Mutations in a minibinder designed against Wohlfahrtiimonas NusB

The starting design was a 94-residue minibinder that rested its first and third helices against the transcription antitermination protein NusB from Wohlfahrtiimonas. Every structure and effect reported here came from computation rather than measurement.

Target sequence: MSNKREFERMMWARRFALQGLYEWQVSQTQVDQIERSFAENPEFVKANTEAFSNLLRGSIRTQGQVNELITPLLDRPIEQLDLVERAVLWLGGFELLEHPEIPYKVVINESVNLAKKFGANQSYKFINGILDKVAEKVRIDYH

Starting binder sequence: SDLTPEERRERRRRDKKLRKEMLDLIDRIIRAVQGDGDPEREEREIKREVRRLERVKDDIIARTKSDKKKNRELQAYFRSFLQFIDFKLDELMQ

Modelled complex:
Amino acid sequence: MSNKREFERMMWARRFALQGLYEWQVSQTQVDQIERSFAENPEFVKANTEAFSNLLRGSIRTQGQVNELITPLLDRPIEQLDLVERAVLWLGGFELLEHPEIPYKVVINESVNLAKKFGANQSYKFINGILDKVAEKVRIDYH
Amino acid sequence: SDLTPEERRERRRRDKKLRKEMLDLIDRIIRAVQGDGDPEREEREIKREVRRLERVKDDIIARTKSDKKKNRELQAYFRSFLQFIDFKLDELMQ
Repeated sequence: MSNKREFERMMWARRFALQGLYEWQVSQTQVDQIERSFAENPEFVKANTEAFSNLLRGSIRTQGQVNELITPLLDRPIEQLDLVERAVLWLGGFELLEHPEIPYKVVINESVNLAKKFGANQSYKFINGILDKVAEKVRIDYH
Repeated sequence: SDLTPEERRERRRRDKKLRKEMLDLIDRIIRAVQGDGDPEREEREIKREVRRLERVKDDIIARTKSDKKKNRELQAYFRSFLQFIDFKLDELMQ
């Protein structure tokens, strides 16, 4: 499998994990049921399925820790953040915390791309600024 | 283990210099990938900087062979970055 194909499957895993995090925030649907719904999506074959589950469940598991890291950086309560922006921050925060094998600048770049694709105009600048501060605090590769 | 205090200090200095060079190269490559310039010129620049990074990578990997856990982590780190760059180069040339 080529290097670019493997990276692309990870990109799709992040896109679907973001969508799952959005659904999780707006509904009372359990994570297991959310995961099953993605298995019925014909496009889901594009994603690394194990990575999708790790990203979705990991982001939910670490949201409290990510909230503590980002709350001092916000001008409003985290409960008032846009739901897409909050999901991107949870996902990027989780990767910064638990995936040191991915350079932090790659994590931020992919988080910014998610914000550009799914967020409001200018959300990507906010995402970039917050995640850079998180990386400074938690990453040994911060530069 | 048999290193003198002076030899340990010099080794730490060299390791720090290599790490800084690695991180500087990664930063430059990321900025080039994100640039809005001429695609063909940026591709050549990115490929040149990636070749430099691969030489630094080989040196770092060779210096960490005795620490298997650190060696595996560094190899995964470089693999993740190079996969990202390969994808971005392909995307740039679309």

On binder helix 3, Phe81, Phe84 and Phe87 covered a largely nonpolar surface that included target Phe7, Met11, Pro103 and Val106. On helix 1, Leu23 lay against target Asp141 and His143, and Asp27 formed a salt bridge with target Lys105. Each mutant was made from, and compared with, the best binder so far, called the working design.

1. The binder was modified through Lys88→Gln, and its predicted affinity rose. This helix 3 lysine had only grazed target Asn109, Glu110 and Asn113, and glutamine kept just the light contact with Glu110. These marginal contacts did not explain the gain. The mutant became the working design.

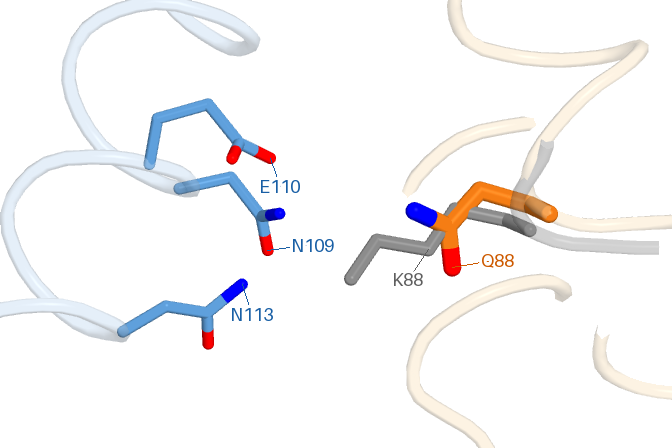
Lys88→Gln, with the old side chain gray, the new one orange, and target Asn109, Glu110 and Asn113 blue. Only one of the repeated predictions is pictured each time, with dashes for its possible hydrogen bonds; only those that persist from model to model count as bonds in the text.

2. The mutant carrying Ala76→Arg and Gln83→Leu was classed as neutral for predicted affinity. On helix 3, Arg76 lay against target Glu101 as alanine had, while Leu83 kept the contact with target Asn3 and added Glu6. Binder Arg79 also gained a salt bridge to that glutamate. The extra contacts brought no evident benefit, and the working design was unchanged.

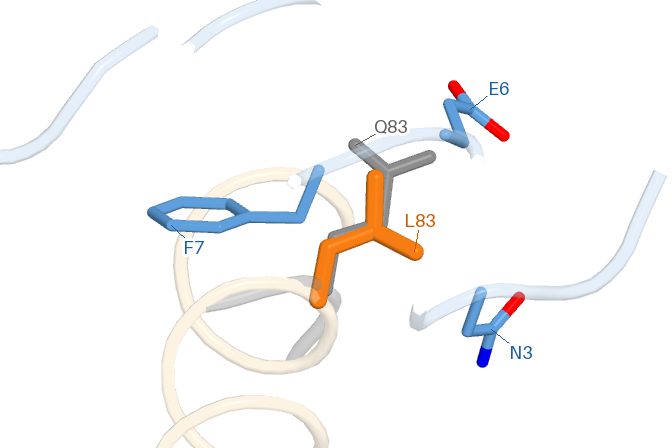
Gln83→Leu beside target Asn3, Glu6 and Phe7.

3. The binding prediction for Asp27→Thr with Ile30→Leu was a large loss. Both original helix 1 residues had pressed against target Lys105. The mutant could not be placed reliably on the target, so its contacts were unknown. Removing the lysine's negative partner was a plausible cause, but could not be separated from the change at position 30.

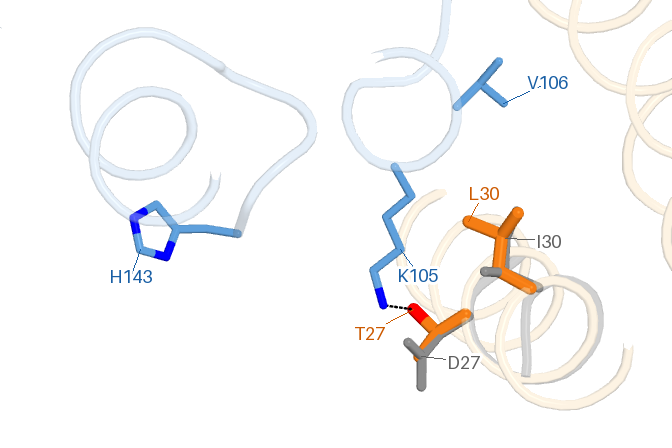
Asp27→Thr and Ile30→Leu with target Lys105, Val106 and His143.

4. In the presence of Ala76→Val, modelled binding appeared diminished. Either side chain met target Glu101. Because the larger arginine had been tolerated in mutant 2, size alone was an unlikely cause. Valine branches next to the backbone and may have suited the helix less well.

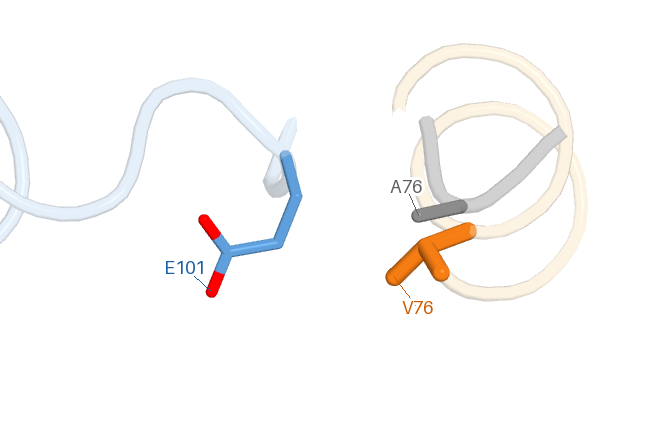
Ala76→Val beside target Glu101.

5. Gln83→Leu and Phe84→Ile were introduced together, and predicted affinity rose sharply. Leu83 reached beyond target Asn3 to Glu6 and Phe7, while Ile84 kept target Phe7 and Val106 but gave up Asn109. Binder Leu23 gained target Pro103, Tyr104 and Lys105, as helix 1 lost its contacts with target Ile140 and His143. The two aliphatic side chains may have fitted better around the target's Phe7 ring, although neither mutation was tested alone. Both were carried into the working design.

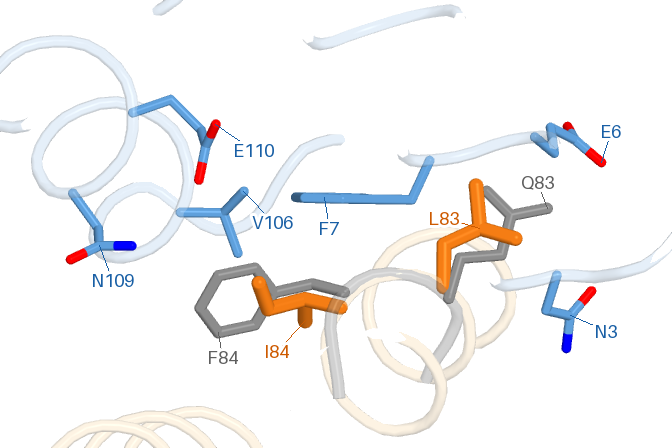
Gln83→Leu and Phe84→Ile with target Asn3, Glu6, Phe7, Val106, Asn109 and Glu110.

6. The Ile84→Met mutant was predicted to be strongly affinity-reducing. Methionine retained target Phe7 and Val106 and reached Asn109, as phenylalanine had. The binder shifted, and although helix 1 made new contacts, its Leu23 left target Pro103, Tyr104 and Lys105. This partial return to the starting arrangement suggested that compact isoleucine seated the binder better than either longer side chain. Ile84 was retained.

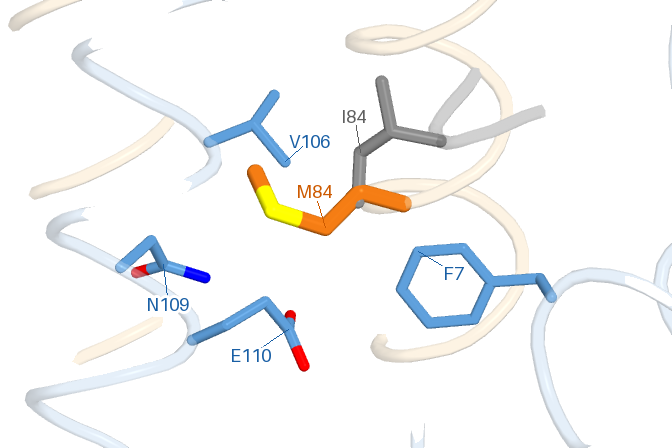
Ile84→Met among target Phe7, Val106, Asn109 and Glu110.

7. For Leu23→Met with Phe81→Ala, the computed result was a large loss of binding. Met23 touched the same target residues as leucine (Pro103, Tyr104, Lys105 and Asp141), and binder position 81 only brushed target Pro103 before and after. The contacts therefore offered no explanation, though removing a large ring might have weakened the binder's own packing.

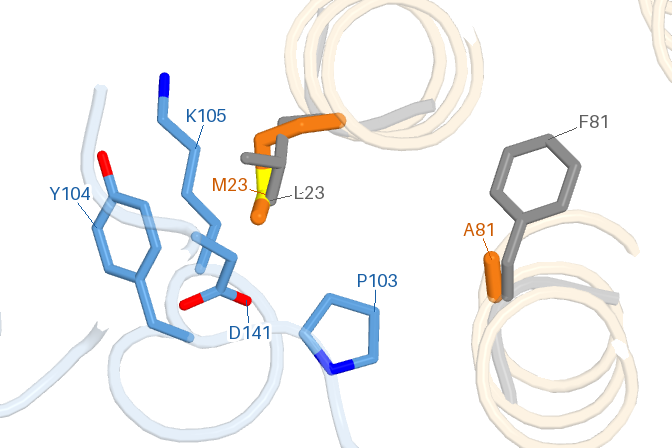
Leu23→Met and Phe81→Ala with target Pro103, Tyr104, Lys105 and Asp141.

8. With Ala76→Arg and Leu82→Val present, predicted binding appeared essentially unaffected. Arg76 again rested on target Glu101 without forming a salt bridge, and Val82, like leucine, scarcely reached target Asn3. Placing opposite charges side by side was apparently not enough to help, and neither mutation was kept.

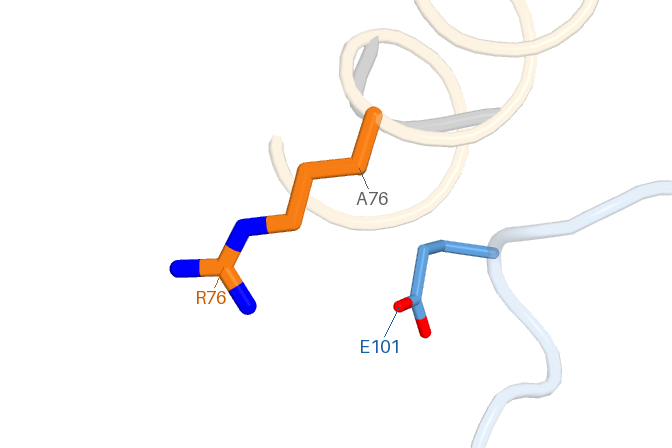
Ala76→Arg beside target Glu101.

9. The binder was altered through Leu23→Gln, and its predicted affinity fell steeply. Glutamine still lay against target Pro103, Tyr104 and Lys105, and it formed hydrogen bonds to the target's Lys105 backbone and Asp141. Those bonds probably failed to repay the cost of removing an amide from water and losing leucine's nonpolar surface.

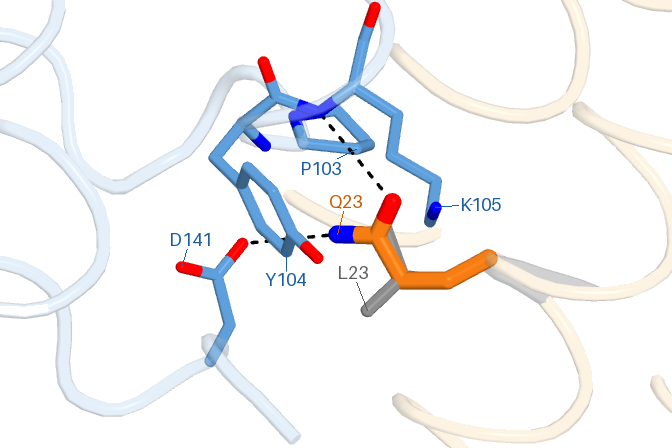
Leu23→Gln among target Pro103, Tyr104, Lys105 and Asp141.

10. The mutant combining Leu23→Gln with Arg79→Lys was computed to be affinity-reducing. Gln23 behaved as before, while Lys79 on helix 3 preserved the salt bridge to target Glu6 and added a hydrogen bond to target Asn3. The loss was smaller than with Leu23→Gln alone, suggesting partial compensation by lysine, but the working design stood.

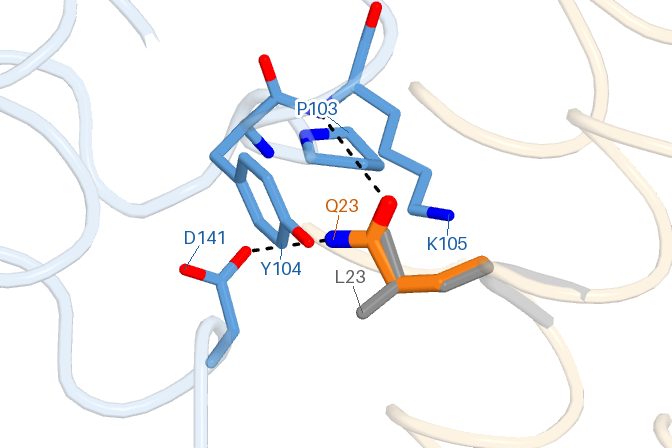
Leu23→Gln with target Pro103, Tyr104, Lys105 and Asp141.

11. The prediction for Ala76→Leu with Phe87→Leu was a large drop in binding. Position 76 stayed against target Glu101. Binder Phe87 had spanned target Phe7, Glu8 and Met11, whereas leucine reached only Phe7. Packing was also lost between binder Ile26 and target Val106, and between binder Asp90 and target Lys4. The missing ring was a likely cause, although Leu76 may have contributed.

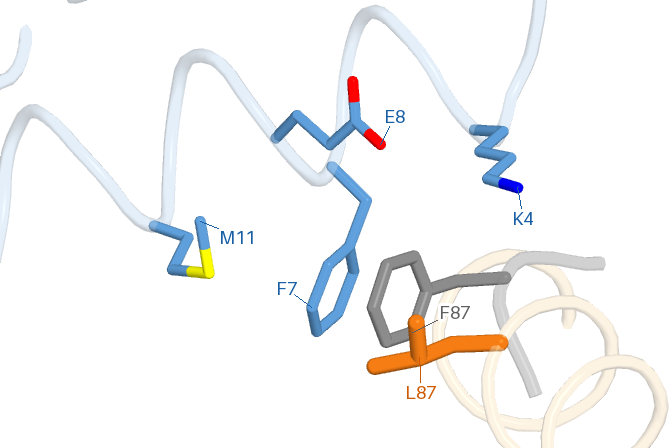
Phe87→Leu beside target Lys4, Phe7, Glu8 and Met11.

12. In the presence of Ile30→Val, computed binding appeared weaker. The helix 1 isoleucine had rested on target Asn109, which valine, one carbon smaller, hardly reached. Binder Ile26 also lost target Val106, suggesting that the full side chain helped support the neighbouring helical turn against the target.

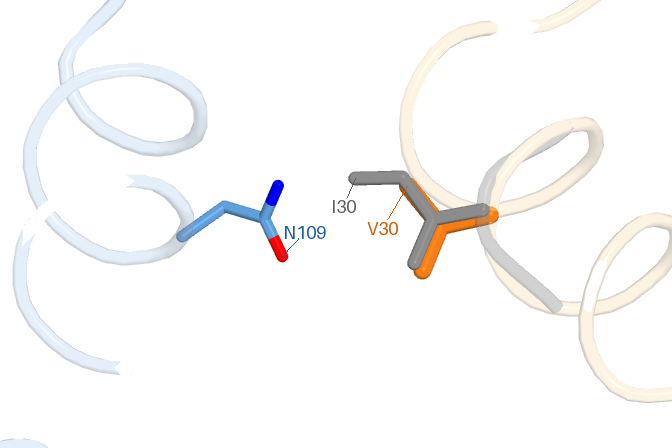
Ile30→Val beside target Asn109.

13. Ile26→Ala and Arg79→Lys were made together, and expected affinity fell greatly. Ile26 had covered target Pro103 and Val106, while alanine made no consistent contact. Lys79 again engaged target Asn3 and Glu6. Since lysine had seemed harmless or helpful in mutant 10, the lost nonpolar packing on helix 1 was the likelier cause.

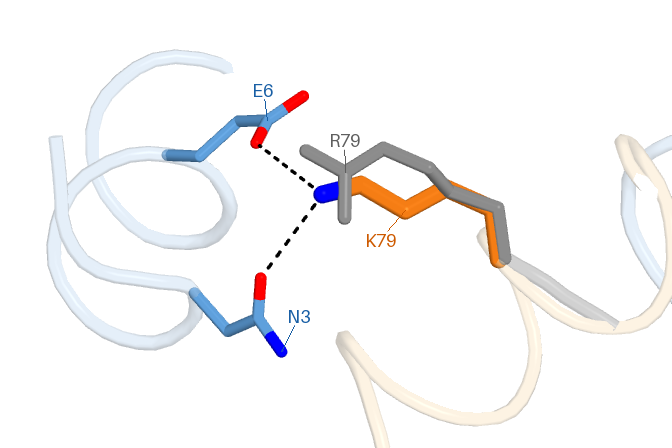
Arg79→Lys with target Asn3 and Glu6.

14. The Ile30→Thr mutant was classed as lowering predicted affinity. Threonine lost the contact with target Asn109, and binder Leu23 and Ile26 parted from target Pro103 and Val106, respectively. As with valine, a smaller residue here seemed to loosen packing along helix 1.

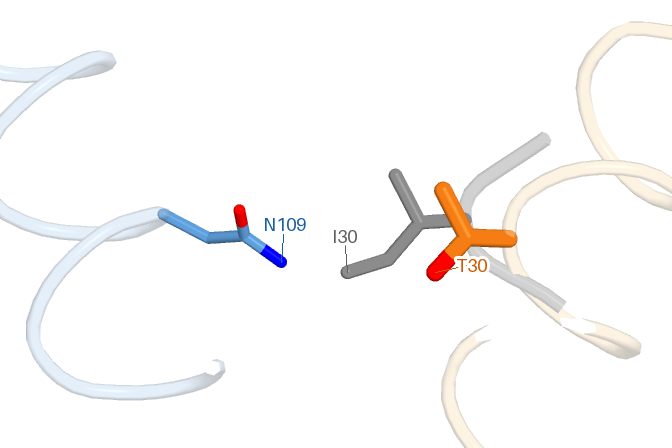
Ile30→Thr beside target Asn109.

15. For Leu82→Gln with Asp86→Leu, the modelled outcome was a large loss of binding. On helix 3, Gln82 gave up a faint contact with target Asn3, while Leu86 still touched that asparagine but could not replace aspartate's hydrogen bond. Binder Leu23 and Ile26 again lost target Pro103 and Val106. The missing bond may have mattered, but neither mutation was isolated.

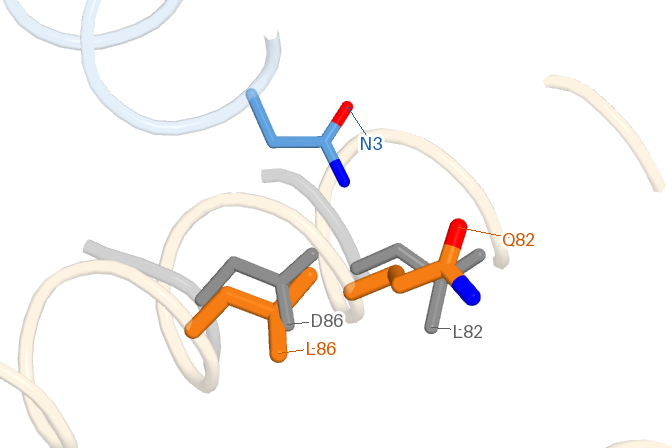
Leu82→Gln and Asp86→Leu with target Asn3.

16. With Arg79→Tyr and Phe87→Val present, predicted binding appeared greatly diminished. Tyr79 replaced the salt bridge to target Glu6 with simple packing, and Val87 kept target Phe7 but lost Glu8 and Met11. Binder Ile26, Leu83 and Asp90 also lost packing against target Val106, Phe7 and Lys4, respectively. The pattern resembled mutant 11, consistent with a need for bulk at position 87, though the lost charge could also have counted.

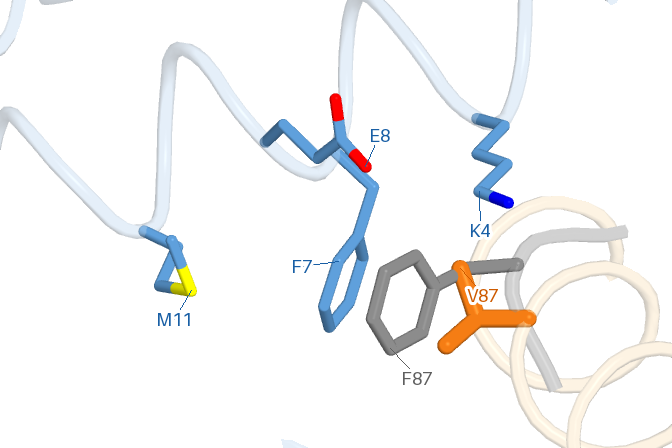
Phe87→Val beside target Lys4, Phe7, Glu8 and Met11.

17. The binder was modified through Ser80→Glu and Leu83→His, and its predicted affinity fell sharply. Ser80 had hydrogen-bonded to the backbone of target Glu101, and Leu83 had covered target Asn3, Glu6 and Phe7. No dependable bound arrangement emerged for the mutant. Repulsion between glutamates, or a polar ring in place of leucine, could have been responsible.

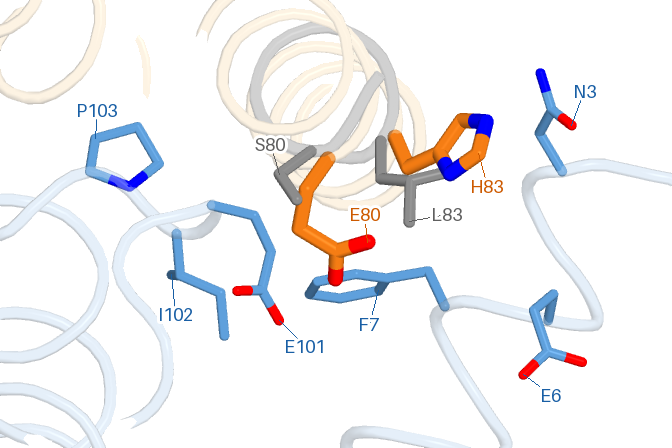
Ser80→Glu and Leu83→His with target Asn3, Glu6, Phe7, Glu101, Ile102 and Pro103.

The best design overall was mutant 5, carrying Gln83→Leu, Phe84→Ile and Lys88→Gln. Its interface was modelled with confidence, and its predicted binding was far better than that of the starting design.

Final binder sequence: SDLTPEERRERRRRDKKLRKEMLDLIDRIIRAVQGDGDPEREEREIKREVRRLERVKDDIIARTKSDKKKNRELQAYFRSFLLIIDFQLDELMQ

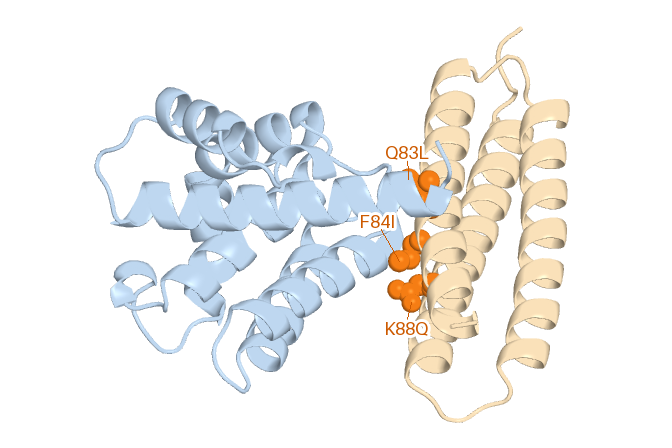
The final complex, with the target pale blue, the binder pale orange, and the side chains that differ from the start as orange spheres.

Against this target, the predictions favored a closely fitted nonpolar centre. On binder helix 3, this meant leucine at 83, compact isoleucine at 84 and an aromatic ring at 87, all around target Phe7. On helix 1, it meant Leu23, Ile26 and Ile30 along the target stretch from Pro103 to Asn109. The favored design surrounded these with salt bridges from binder Asp27, Arg79 and Asp90 to target Lys105, Glu6 and Lys4, and hydrogen bonds from binder Tyr77, Ser80 and Asp86 to target Asp141, the Glu101 backbone and Asn3, although their individual worth was not established. At the binder's edge, glutamine was preferred to lysine at 88. The predictions disfavored glutamine at 23, smaller residues at 30, valine at 76 and methionine at 84. Paired mutations also argued against shrinking positions 26 and 87 or removing the surrounding polar contacts.